User: The target is a DUF1488 domain-containing protein from Burkholderiaceae: MDASFQISDAQSPTLGDYLSFTITDGAVTVPGRISGTALAVLSPDLDRETAFEANRERIRKAAFEMRRINPGLDMINLGSDNFSS

The starting design is a 94-residue minibinder: SEEEEEEAARLAEELKELLTRLIAAASDGDYEEQLAIAKQMKKIAKALIDLSGDDDDKQIFQDLKIDLEILIAKLQQKIREQKKNKGGGNKKNN

How does it sit on the target?

Expert: Mainly through its third helix. Binder Asp55 and Gln59 meet the target loop from Gly72 to Met75, while Asp63, Ile66, Asp67 and Ile70 face the target's strands. Binder Glu69 hydrogen-bonds to target Ser35 and Ser80. Binder Lys65 and, from helix 2, Lys46 form salt bridges with target Asp81. All structures and outcomes here are computed, not measured.

User: What do the binder mutations p.Asp63Asn and p.Glu69Leu do together?

Expert: The mutant ranks far worse than the start, which remains the running best. It cannot be placed reliably, so its contacts are unknown. Leucine cannot make Glu69's hydrogen bonds to the target serines, a plausible cause, but Asp63, which bonds to target Asn77, changes too.

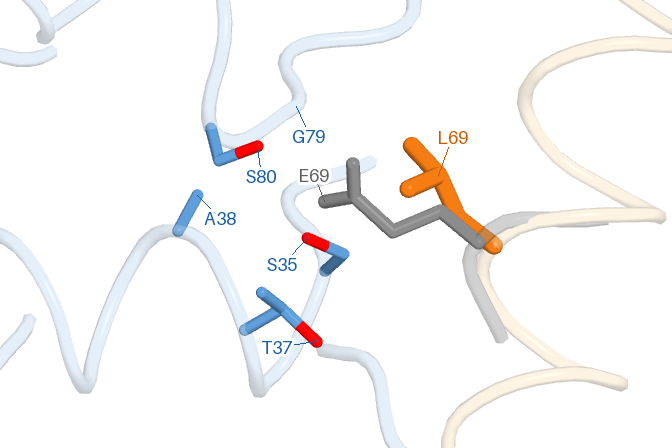
p.Glu69Leu overlaid on the earlier pose, with the old side chain gray, the new one orange, and target residues including Ser35 and Ser80 blue. Throughout, dashed lines are the polar contacts of just the one model drawn; the text goes by what most predictions agree on, which may be fewer bonds.

User: What about p.Lys65Arg?

Expert: It is a far better predicted binder and becomes the running best. Arginine keeps the salt bridge to target Asp81, packs against it, and adds hydrogen bonds to target Asn82 and the Asn77 backbone. Its broad guanidinium group probably reaches partners that lysine's single amine cannot.

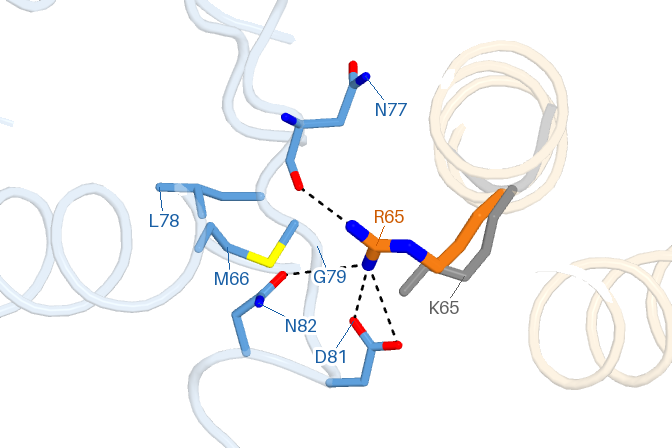
p.Lys65Arg beside target Asn77, Asp81 and Asn82.

User: And p.Glu69Asp?

Expert: This is computed to be strongly unfavorable, so Glu69 stays. Aspartate still bonds to target Ser35 and Ser80, and new contacts appear elsewhere, so the contacts do not explain the drop. The shorter side chain may meet the serines with poorer geometry.

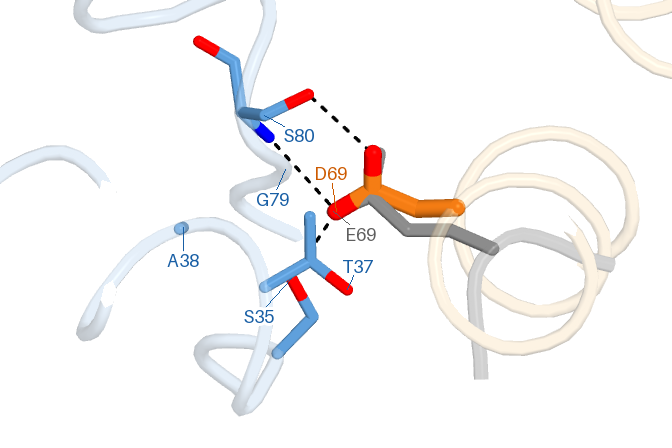
p.Glu69Asp with target Ser35, Thr37 and Ser80.

User: How does p.Asp55Ala with p.Glu69Asn fare?

Expert: It ranks far worse and is dropped. In the running best, Asp55 rests on target Gly72 and Glu69 bonds to the serines; the mutant has no trustworthy placement to compare. Shortening residue 69 is again a suspect, though the mutations are not separated.

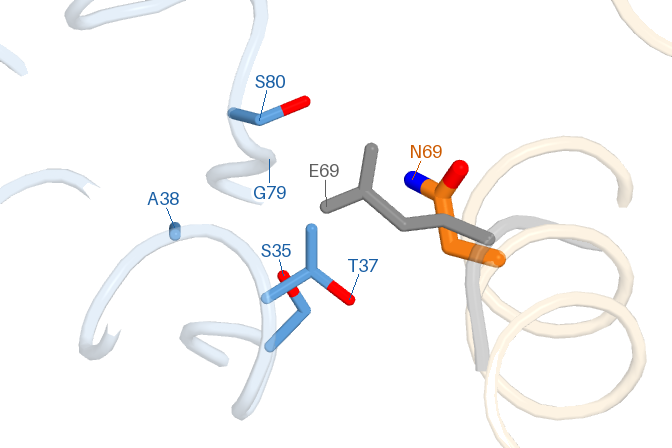
p.Glu69Asn overlaid on the earlier pose, near target Ser35 and Ser80.

User: What about p.Arg65Tyr with p.Ile66Leu?

Expert: The pair is predicted to stabilize the complex and gives the new running best. Tyr65 gives up arginine's salt bridge but packs against target Gly79 and Asp81, hydrogen-bonding to the latter's side chain and backbone. Leu66 lies against target Arg33, Ser35 and Asn77, where isoleucine met Asn77 and Leu78.

Elsewhere, binder Lys42, Lys58 and Gln62 gain polar contacts with target Asp81, Asn70 and Asn77, respectively, while binder Asp67 loses its salt bridge to Arg33. The helix may fit better overall, but neither mutation can take the credit alone.

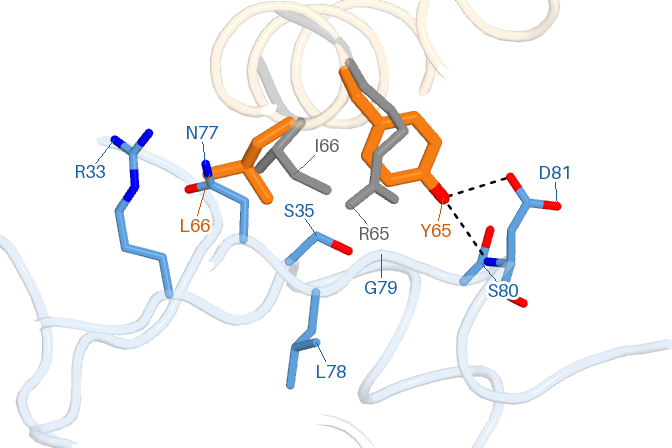
p.Arg65Tyr and p.Ile66Leu with target Arg33, Ser35, Asn77, Gly79 and Asp81.

User: And p.Gln62Asn?

Expert: It ranks better and is carried forward. This helix 3 residue keeps its hydrogen bonds to the side chain and backbone of target Asn77, although it loses the bond from its own backbone and its packing against target Met66 and Leu73. The shorter amide may hold Asn77 with less flexibility to surrender.

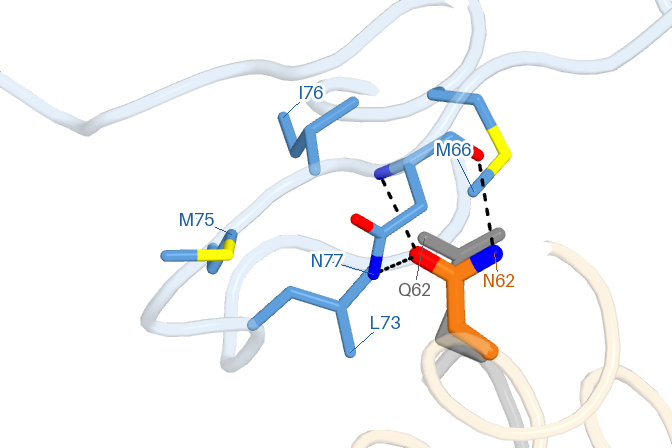
p.Gln62Asn near target Met66, Leu73 and Asn77.

User: What do p.Asp55Tyr and p.Gln59Met do?

Expert: They make a poorer predicted binder, and neither is kept. Tyr55 spreads from target Gly72 onto Asn70 and Leu73, but Met59 lacks glutamine's hydrogen bonds to the backbone of target Asp74 and Met75. Binder Asn62 and Asp63 also lose hydrogen bonds to Asn77. These losses seem to outweigh the added packing and new polar contacts from helix 2.

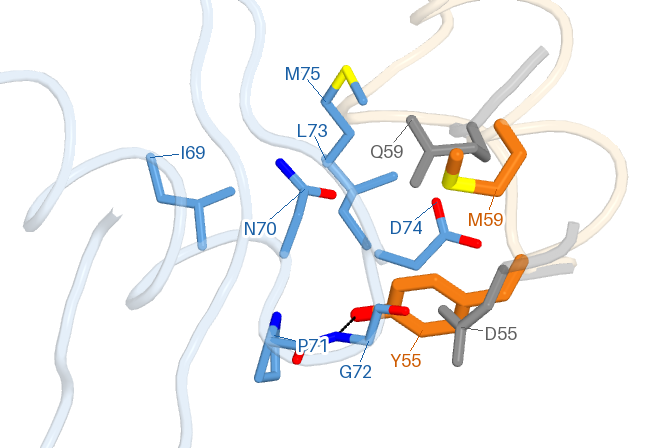
p.Asp55Tyr and p.Gln59Met along target residues Ile69 to Met75.

User: What about p.Ile49Val, in helix 2?

Expert: It ranks about the same, leaving the running best unchanged. Either side chain only grazes target Asn70, so removing a methyl group probably costs little.

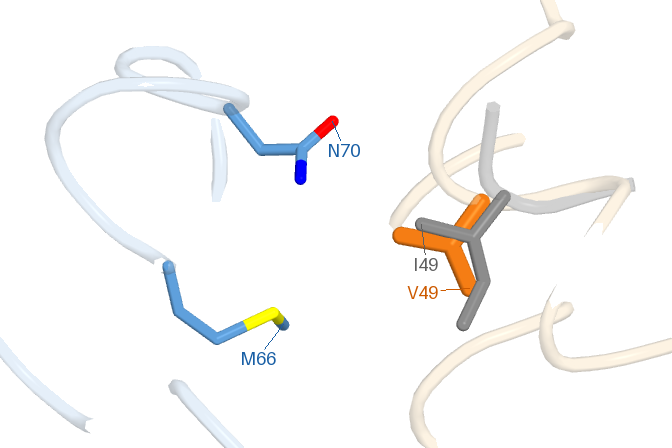
p.Ile49Val near target Met66 and Asn70.

User: And p.Ile49Arg?

Expert: It is predicted to destabilize the complex greatly, so Ile49 stays. Where isoleucine brushed target Asn70, arginine packs against target Met66. The contacts give no clear reason, though placing a charge against a nonpolar side chain could be costly.

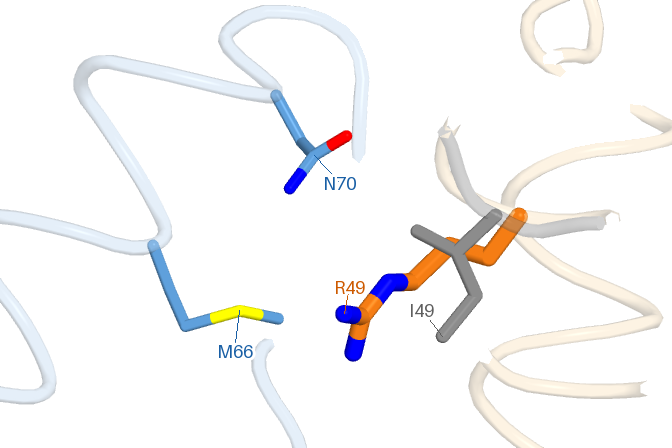
p.Ile49Arg with target Met66 and Asn70.

User: How does p.Asp63Ser fare?

Expert: It is computed to be roughly neutral and is not adopted. Serine loses the hydrogen bond to target Asn77 and hardly reaches that residue, suggesting that this bond contributes little.

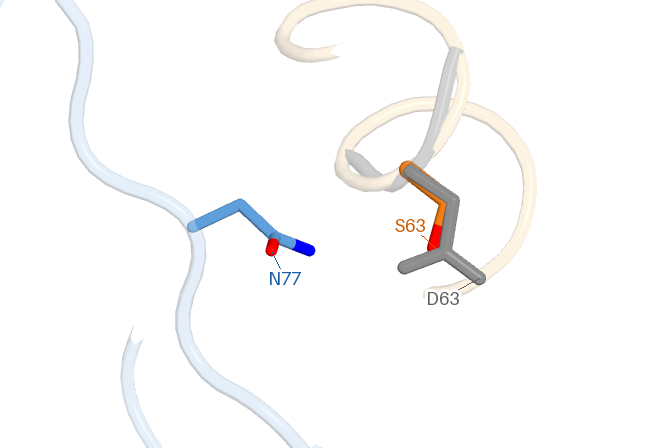
p.Asp63Ser beside target Asn77.

User: What about p.Glu69Met?

Expert: The mutant is a far poorer predicted binder and is discarded. Methionine lies against target Ser35, Leu78 and Gly79, but the hydrogen bonds to the serines vanish. The binder shifts, and its Lys46, Gln59 and Asp63 lose contacts. Similar length apparently cannot replace the carboxylate.

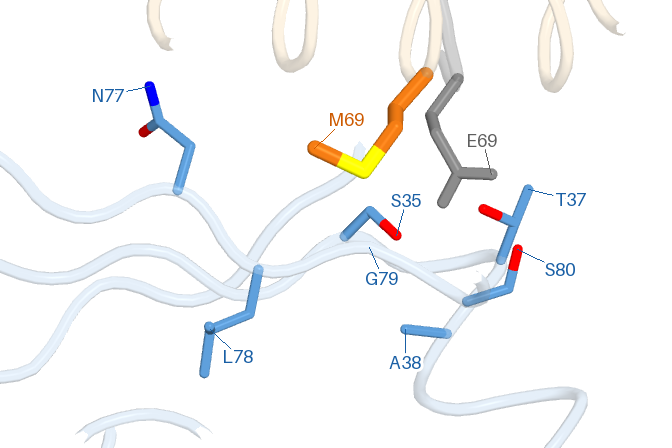
p.Glu69Met with target Ser35, Leu78, Gly79 and Ser80.

User: And p.Asp55Pro?

Expert: The ranking is essentially unchanged, and Asp55 stays. Proline rests on target Gly72 as aspartate does. It is probably tolerated because it falls near the start of helix 3, where its ring is least disruptive.

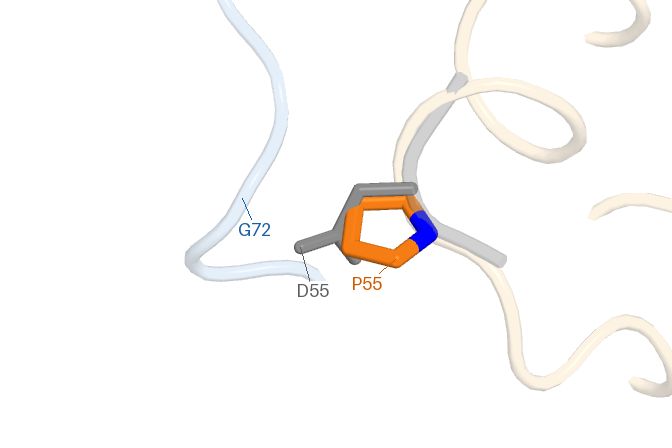
p.Asp55Pro beside target Gly72.

User: What does p.Ile49Thr do?

Expert: It ranks about level with the running best and is not kept. Threonine only skims target Met66 and Asn70, remaining peripheral like isoleucine. Binder Asp50 gains a hydrogen bond to Asn70 without evident benefit.

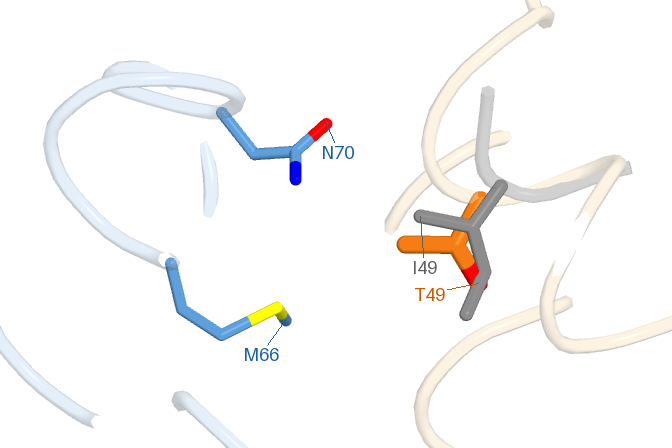
p.Ile49Thr near target Met66 and Asn70.

User: What about p.Asn62Val?

Expert: It is computed to be highly unfavorable, so Asn62 stays. Valine touches target Leu73 and Asn77 and bonds to Asn77 through its own backbone, but the side-chain hydrogen bonds are gone, which likely accounts for the loss.

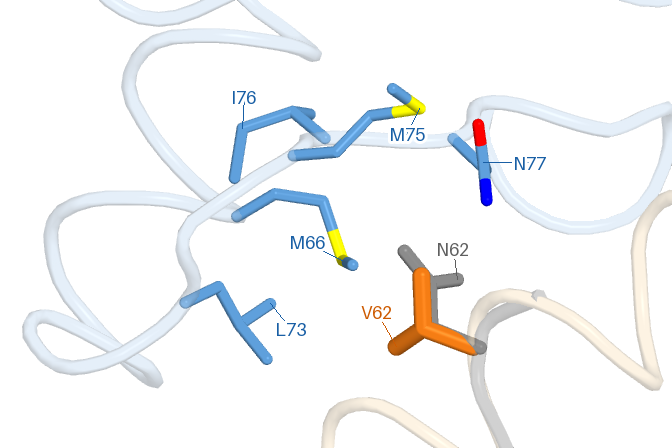
p.Asn62Val with target Leu73 and Asn77.

User: And p.Asn62Leu?

Expert: It ranks worse and is set aside. Leucine packs against target Met66 and Asn77 and makes the same backbone bond as valine, while binder Lys42 loses its salt bridge to Asp81. Again, nonpolar packing seems a poor substitute for the amide.

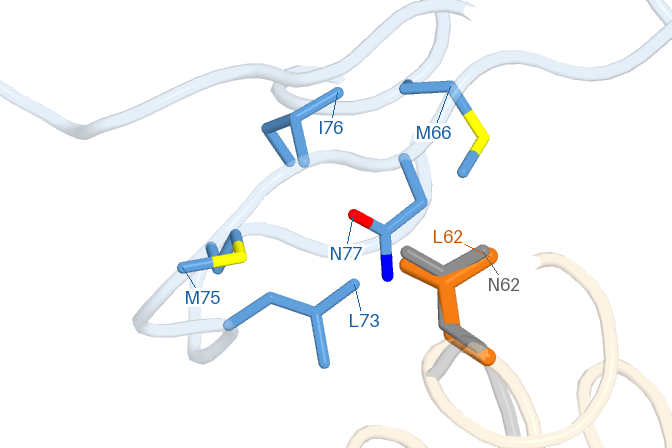
p.Asn62Leu with target Met66 and Asn77.

User: How does p.Tyr65Trp fare?

Expert: It is predicted to destabilize the complex strongly, so Tyr65 stays. Tryptophan covers target Leu78, Gly79 and Asp81 but lacks tyrosine's hydrogen bonds to Asp81. Binder Lys42 also loses its salt bridge there, although Asp67 regains one with target Arg33. An aromatic ring alone appears insufficient.

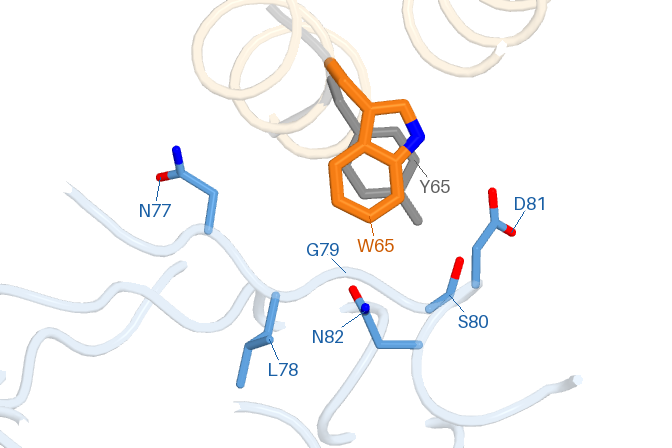
p.Tyr65Trp beside target Leu78, Gly79 and Asp81.

User: Which design is best overall?

Expert: The one carrying p.Gln62Asn, p.Lys65Tyr and p.Ile66Leu relative to the start. It ranks far better than the starting design, and its interface is predicted with confidence.

Its sequence is: SEEEEEEAARLAEELKELLTRLIAAASDGDYEEQLAIAKQMKKIAKALIDLSGDDDDKQIFNDLYLDLEILIAKLQQKIREQKKNKGGGNKKNN

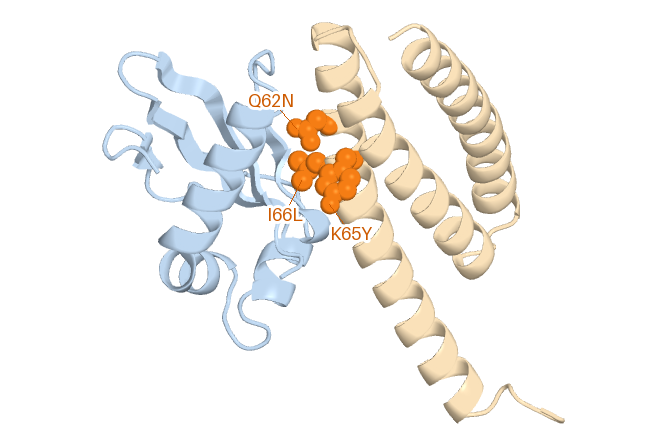
The whole final complex, with the target pale blue, the binder pale orange, and the side chains that differ from the start as orange spheres.

User: What does this target want from a binder?

Expert: The predictions favor a helix with well-placed hydrogen-bonding side chains. Three binder positions stand out: glutamate at 69 for target Ser35 and Ser80, a short amide at 62 for target Asn77, and a hydrogen-bond donor at 65 for target Asp81. At 65, arginine ranks far above lysine, and tyrosine paired with Leu66 ranks higher still. Binder Gln59, which bonds to the target loop's backbone, may also matter, though it is never changed alone.

Binder positions 55 and 63 look more forgiving, and 49 accepts valine or threonine. The predictions disfavor arginine at 49, nonpolar residues at 62, tryptophan at 65, and shorter or nonpolar replacements at 69. Extra packing is not expected to repay the loss of the central hydrogen bonds.